# Side-chain swaps at a nanobody interface with an ArsR family regulator

A largely nonpolar helical surface offers a binder few polar groups to steer by, so side chains must match its shape while leaving no buried hydrogen-bonding group unpaired. Such a site was examined on an ArsR family transcriptional regulator from *Nocardioides aurantiacus*. All structures and effects on binding were computed, and none was measured.

Target sequence: MTVPEPTPAQTDLPAIDKVVHEPARMAILSVLDAVAEADFTFLETMLGLSKGNLSSHLTRLEVAGLITVKKSFRGRRQRTTVCITAQGRRARKEHWEQLERLHDLMRD

Starting nanobody: EVQLQASGGGLVQAGGSLRLSCAASRSIFSVVFMGWYRQAPGKQRELVASISLFGTTNYPDSVKGRFAISRDNAENTVYLQMNSLKPEDTAVYYCNTIPFSGGNFWGQGTQVTVSS

Predicted structure:
């Protein structure tokens, strides 16, 4: 038996494009671009995401270099502050431009 | 750039209702956030209703069950239905949006006054 080799996905992936294609992560970047930095509770409120969902998205954005996450404590409470990076601003802008171009092509 | 126009404020007796409107000049591929804030004299501006990209609404306990945010995508308009109004709801109400295209935009306020 021979398994067909996978078609190379030479048309897909920079890892950054996969990360920003998710609407929730694009939304996070848009908020952070608008306000520069935010704590976790602010993002949760603005975006209407559950804590687990938001945490997972922030981890993926941080691994891709699109945000920085700082954890600190005030007394016994953990405080998580999130800032967009220069890479994050570029990735957001490029993805928005791709969406805008697609939208224009779908117009009559 | 998105321009927001809030309207619908006025004077109403306690227990009454008002519906605020916030019309956007453009914008529409999607917004990350649409919300209503209020500010009474001497107080900090507070969020009273929001709707996210995914349609999730959020309300603080002080207005939950009395206020409802909704949107009309065809008219680029967001509404705040305010029922069972109380004198402590008296404030200037502002609408706000953060679109995917970028920016953070605020409307001019509309005064809501609830008399006892």

Numbering is sequential along each chain, with no antibody scheme applied. Residues belong to the binder unless marked as the target's. Each variant was built on and compared with the reference, the best design up to that point.

## CDR3 and the target helices

The first variant combined P99A and F100A. P99 had grazed target S30, while F100 had rested against target M26, A27 and W96 and hydrogen-bonded through its backbone to target R92. Predicted affinity came out far behind the reference. No reliable binding mode emerged, plausibly because alanine could replace neither the ring's nonpolar surface nor proline's restraint on the loop.

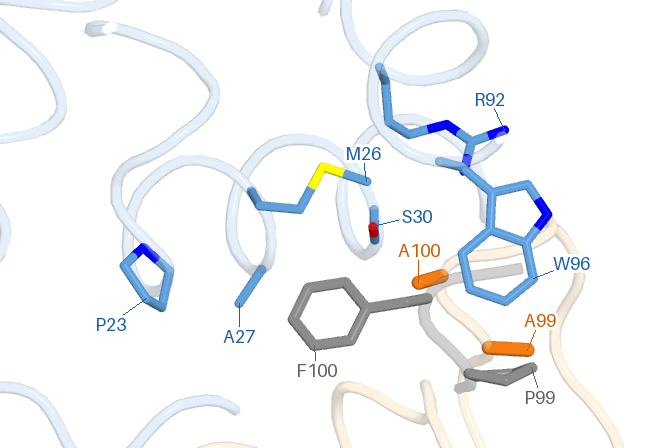
F100A and P99A near target M26, A27, S30 and W96, with old side chains gray, new ones orange and target residues blue. Only one of the repeated predictions is pictured each time, with dashes for its possible hydrogen bonds; the text follows the consensus of the predictions, so the two can differ.

T56I replaced a CDR2 residue lying against target G48, and F100P replaced the ring beside target W96. The pair left the nanobody a much weaker predicted binder, with no dependable placement. Proline lacks both the ring's reach and a backbone NH, although T56I may also have contributed.

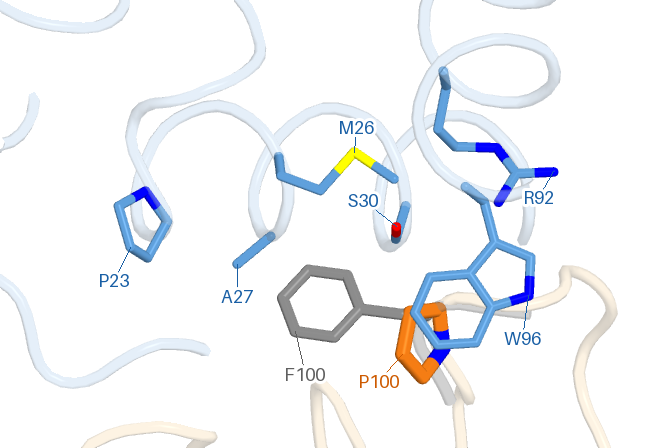
F100P beside target M26, A27, R92 and W96.

I98V shortened a side chain touching target V31, A34 and M46, and P99E put a charge at the light contact with target S30. The variant was predicted to bind far worse and could not be positioned with confidence. Lost nonpolar contact and an acid in a looser loop were both possible causes.

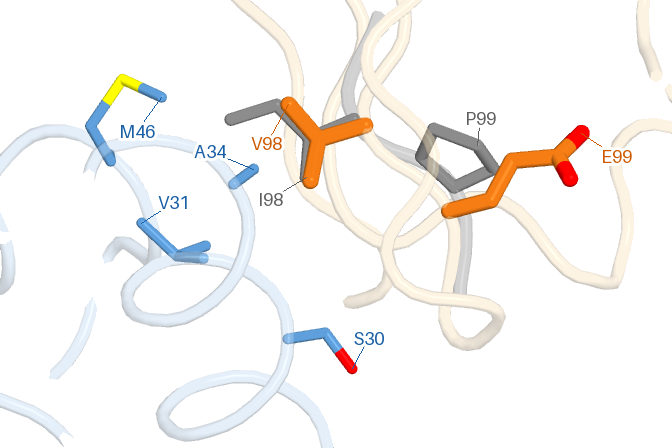
I98V and P99E near target S30, V31, A34 and M46.

F100L and S101V changed two residues that had both met target W96. Together they impaired predicted binding, though less severely than the preceding pairs. The binding mode was uncertain, but leucine may have supplied part of the ring's nonpolar bulk without its flat face.

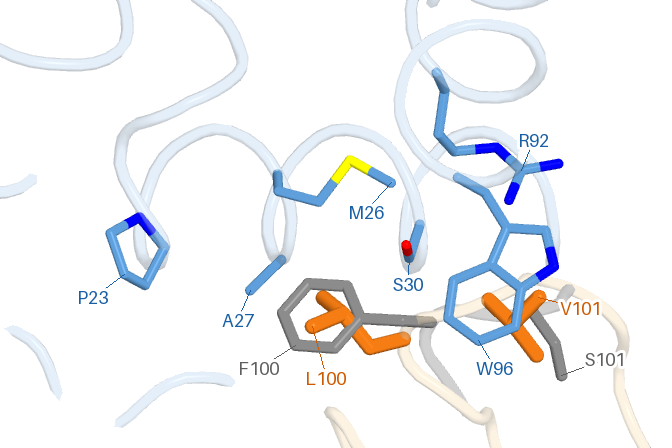
F100L and S101V beside target M26, A27 and W96.

## CDR2 and the flanks of the site

S50L altered a CDR2 residue that skimmed target T45, and N104Q a CDR3 residue that skimmed target A34 and V35. Computed affinity came out ahead, and this variant became the reference. L50 settled against target M46, while Q104 remained peripheral. V32 also gained target V31, and L53 lost target P23. Covering the methionine was a likely benefit, though the swaps were not tested separately.

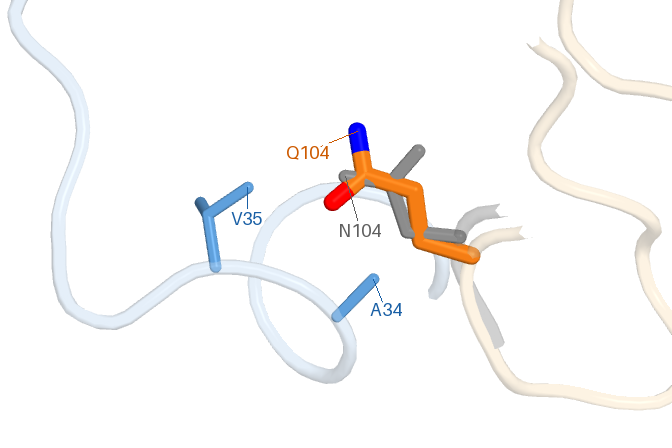
N104Q next to target A34 and V35.

S52L, T56S and F100P came next. S52 had touched target L47 and hydrogen-bonded to its backbone, T56 had met target G48, and F100 had occupied the patch at target W96. The swaps left a far weaker predicted binder with no trustworthy orientation. Removing a hydroxyl and an aromatic ring probably weakened separate parts of the interface at once.

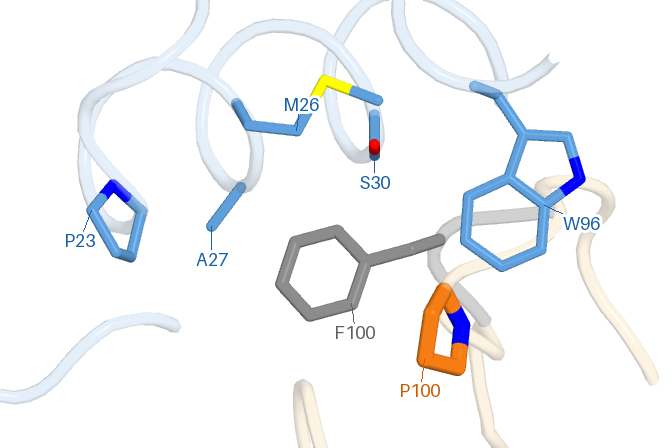
F100P, laid onto the earlier design's pose, near target M26, A27 and W96.

V32I enlarged a CDR1 residue touching target A27 and V31, N58H replaced a hydrogen-bond partner of the target T45 backbone, and S101Y added bulk at target W96. The variant was expected to bind far worse. Its placement was unresolved, leaving crowding and loss of the hydrogen bond as tentative explanations.

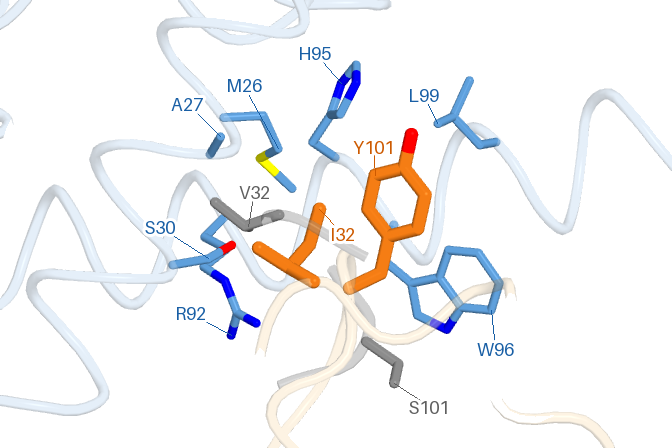
S101Y and V32I near target A27, S30, H95 and W96.

I28L changed a CDR1 residue with no consistent target contact, and Q104Y changed the one brushing target A34 and V35. The pair improved predicted binding and was carried forward. L28 still made no steady contact, and Y104 only grazed target A34. Elsewhere, binder S30 gained target W96 and F54 gained target P23, while V32 lost target V31. Contacts at the swapped positions did not explain the gain.

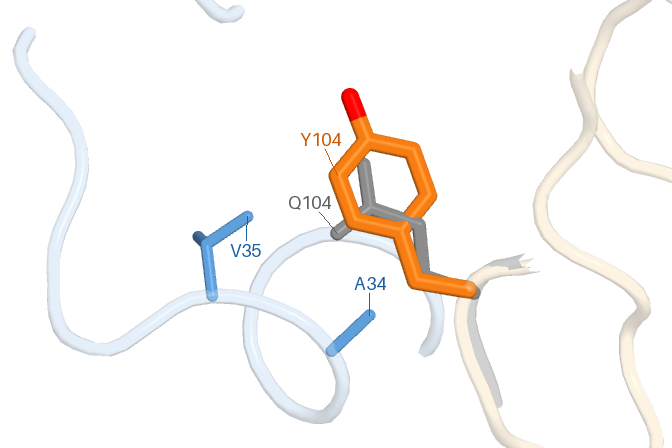
Q104Y next to target A34 and V35.

S52Y and N58Q replaced the residues hydrogen-bonded to the backbones of target L47 and T45, respectively. Modelled affinity fell far behind the reference. The binder shifted: Y52 lay against target P23 and A27, Q58 bonded to the target L47 backbone, and both F33 and L50 left target M46. Tyrosine was probably too large for the serine's niche, and the new contacts apparently did not compensate.

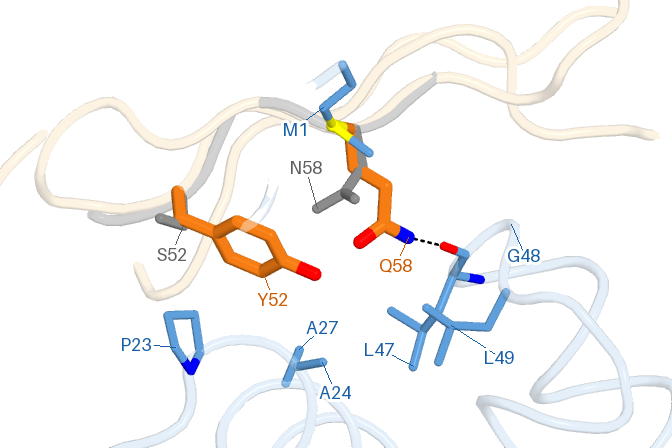
S52Y and N58Q near target P23, A27 and L47, with the old binder laid onto the new pose.

## The CDR3 tip and its CDR2 neighbors

S101L and G103L put leucines where serine had met target W96 and glycine had grazed target A34. They left the nanobody a much weaker predicted binder, without a credible binding mode. The loop may have lacked room for them, or needed glycine's backbone freedom.

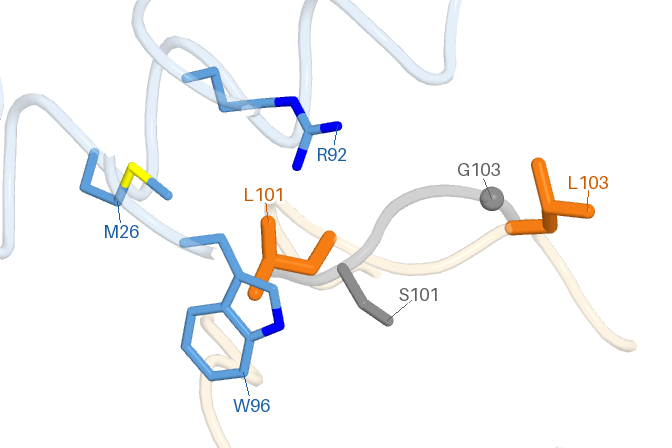
S101L and G103L, laid onto the earlier design's pose, with target M26, R92 and W96.

N58V removed the amide bonded to the target T45 backbone, and S101Q lengthened the side chain at target W96. This variant was predicted to bind far worse, and no orientation was well supported. Valine's side chain cannot hydrogen-bond, and glutamine hinted that even polar bulk fitted poorly at position 101.

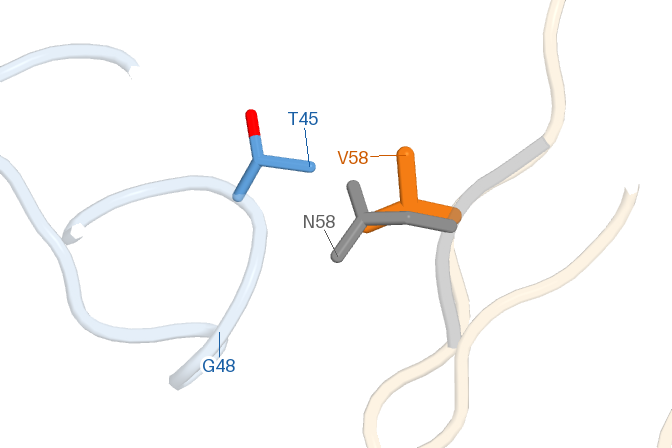
N58V, laid onto the earlier design's pose, near target T45 and G48.

L50F, S52I and F100D changed the residues contacting target M46, L47 and the W96 patch, respectively. The combination greatly impaired computed binding and gave no reliable placement. An acid on a nonpolar patch, a lost hydroxyl and a larger residue at position 50 could each have been costly.

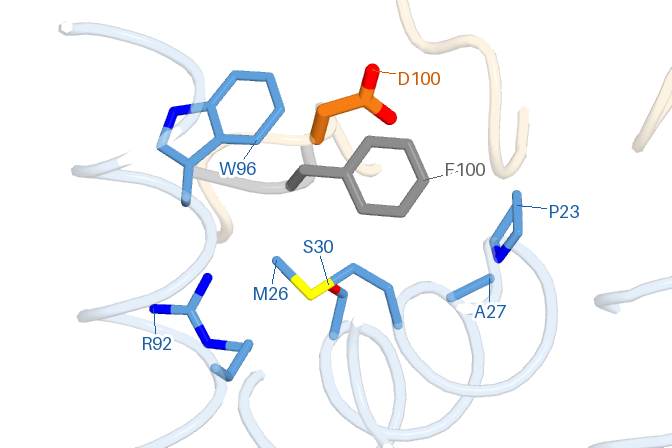
F100D, laid onto the earlier design's pose, near target M26, A27, R92 and W96.

P99A, at the slight contact with target S30, was paired with F100Y, which added a hydroxyl to the ring against target M26, A27 and W96. Predicted affinity came out far behind. Both new residues kept their predecessors' contacts, but binder S30 lost target W96, and F54 lost target P23 and A24. The local contacts did not account for the drop, though a looser loop or a poorly accommodated hydroxyl might have tilted the binder.

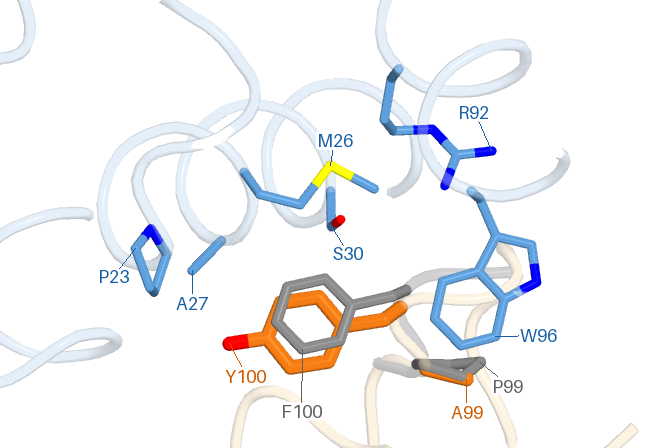
F100Y and P99A beside target M26, A27, S30 and W96.

F100I and S101V placed β-branched residues at the contacts with target W96, while Y104S removed the ring skimming target A34. The swaps left a far weaker predicted binder whose position was uncertain. Adjacent branched residues may have distorted the loop, in addition to the loss of aromatic surface.

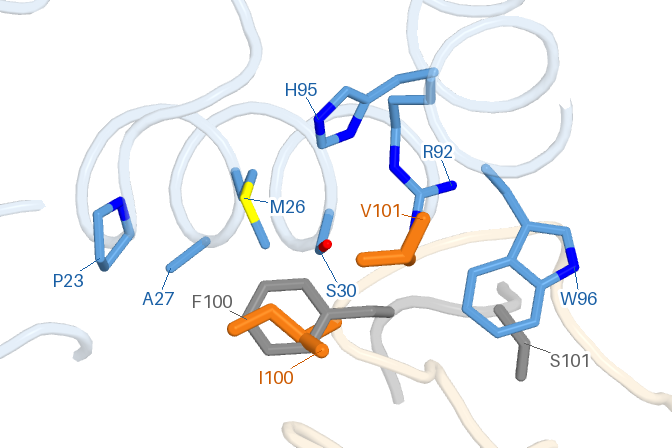
F100I and S101V near target M26, A27, H95 and W96.

## Around target M46

F33Y and L50V altered two residues resting on target M46, and Y104F removed a hydroxyl from the ring near target A34. The variant was predicted to bind better and became the reference. Y33 kept target M46, V50 touched both target T45 and M46, and F104 lay against target V35. Framework L47 also reached target M46, while binder S30 lost target W96 and T56 lost a hydrogen bond to the target G48 backbone. A closer nonpolar fit was the likely reason, though no single swap could be credited.

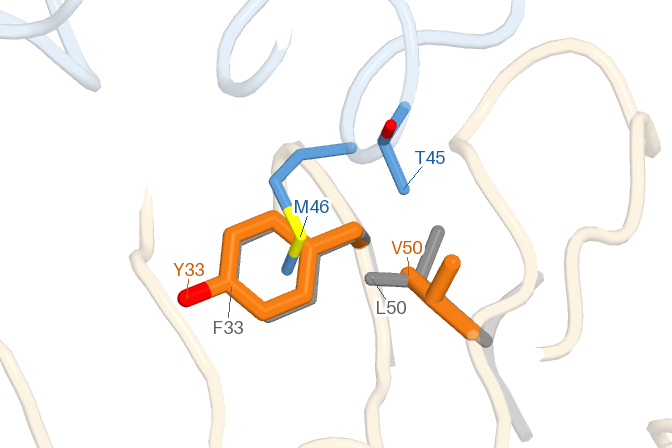
L50V and F33Y beside target T45 and M46.

Y33E put an acid in place of the ring on target M46, and I98L reshaped the side chain spanning target S30, V31 and A34. The pair sharply impaired predicted binding. E33 still touched the methionine, but L98 retained only target V31. F104 gained target M46 as framework L47 lost it. A charge against nonpolar surface and a poorer fit at position 98 were both plausible costs.

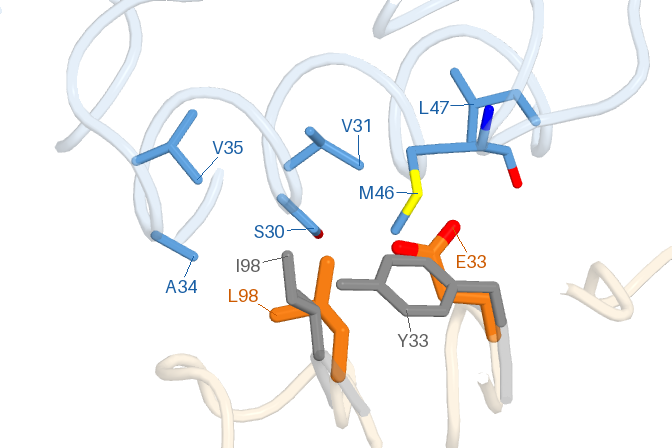
I98L and Y33E near target S30, V31, A34 and M46.

V50W and S101W introduced tryptophans at the contact with target T45 and M46 and at the one with target W96. Computed affinity came out far behind the reference, with no convincing binding mode. Crowding seemed likely, consistent with the other variants carrying large residues at these positions.

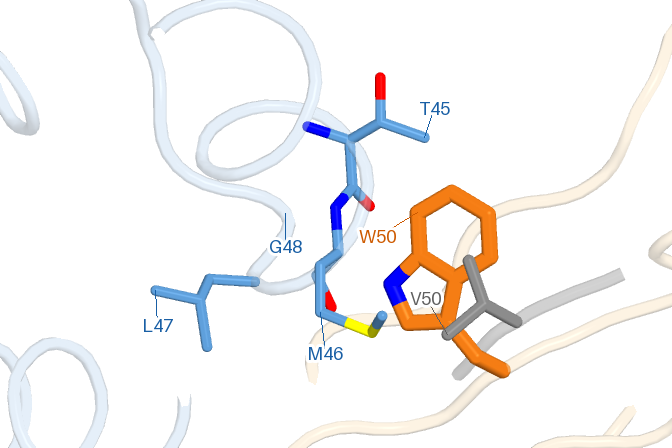
V50W near target T45, M46, L47 and G48.

## What the predictions favored

The best design carried I28L, F33Y, S50V and N104F relative to the start. It had a confidently modelled interface and was predicted to bind far better than the starting nanobody.

Final sequence: EVQLQASGGGLVQAGGSLRLSCAASRSLFSVVYMGWYRQAPGKQRELVAVISLFGTTNYPDSVKGRFAISRDNAENTVYLQMNSLKPEDTAVYYCNTIPFSGGFFWGQGTQVTVSS

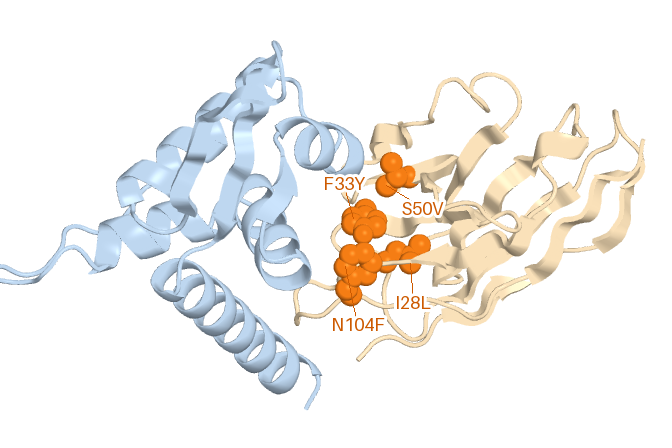
The final complex, with the target pale blue, the binder pale orange and side chains that differ from the start as orange spheres.

Because swaps always came in groups, the preferences at individual positions remained inferences. The predictions favored phenylalanine at 100 against target M26, A27 and W96, flanked by proline at 99 and a small serine at 101. They favored isoleucine at 98 across target S30, V31 and A34, and an aromatic ring at 104 near target V35. Target M46 was best covered by an aromatic residue at 33 and a modest aliphatic one at 50, joined by framework L47. S52 and N58 supplied compact polar partners for the target L47 and T45 backbones, while F54, never varied, covered target P23, A24 and L49.

The predictions argued against replacing F100, S52 or N58, enlarging S101, placing an aromatic ring at 50, or bringing acidic side chains onto the nonpolar face.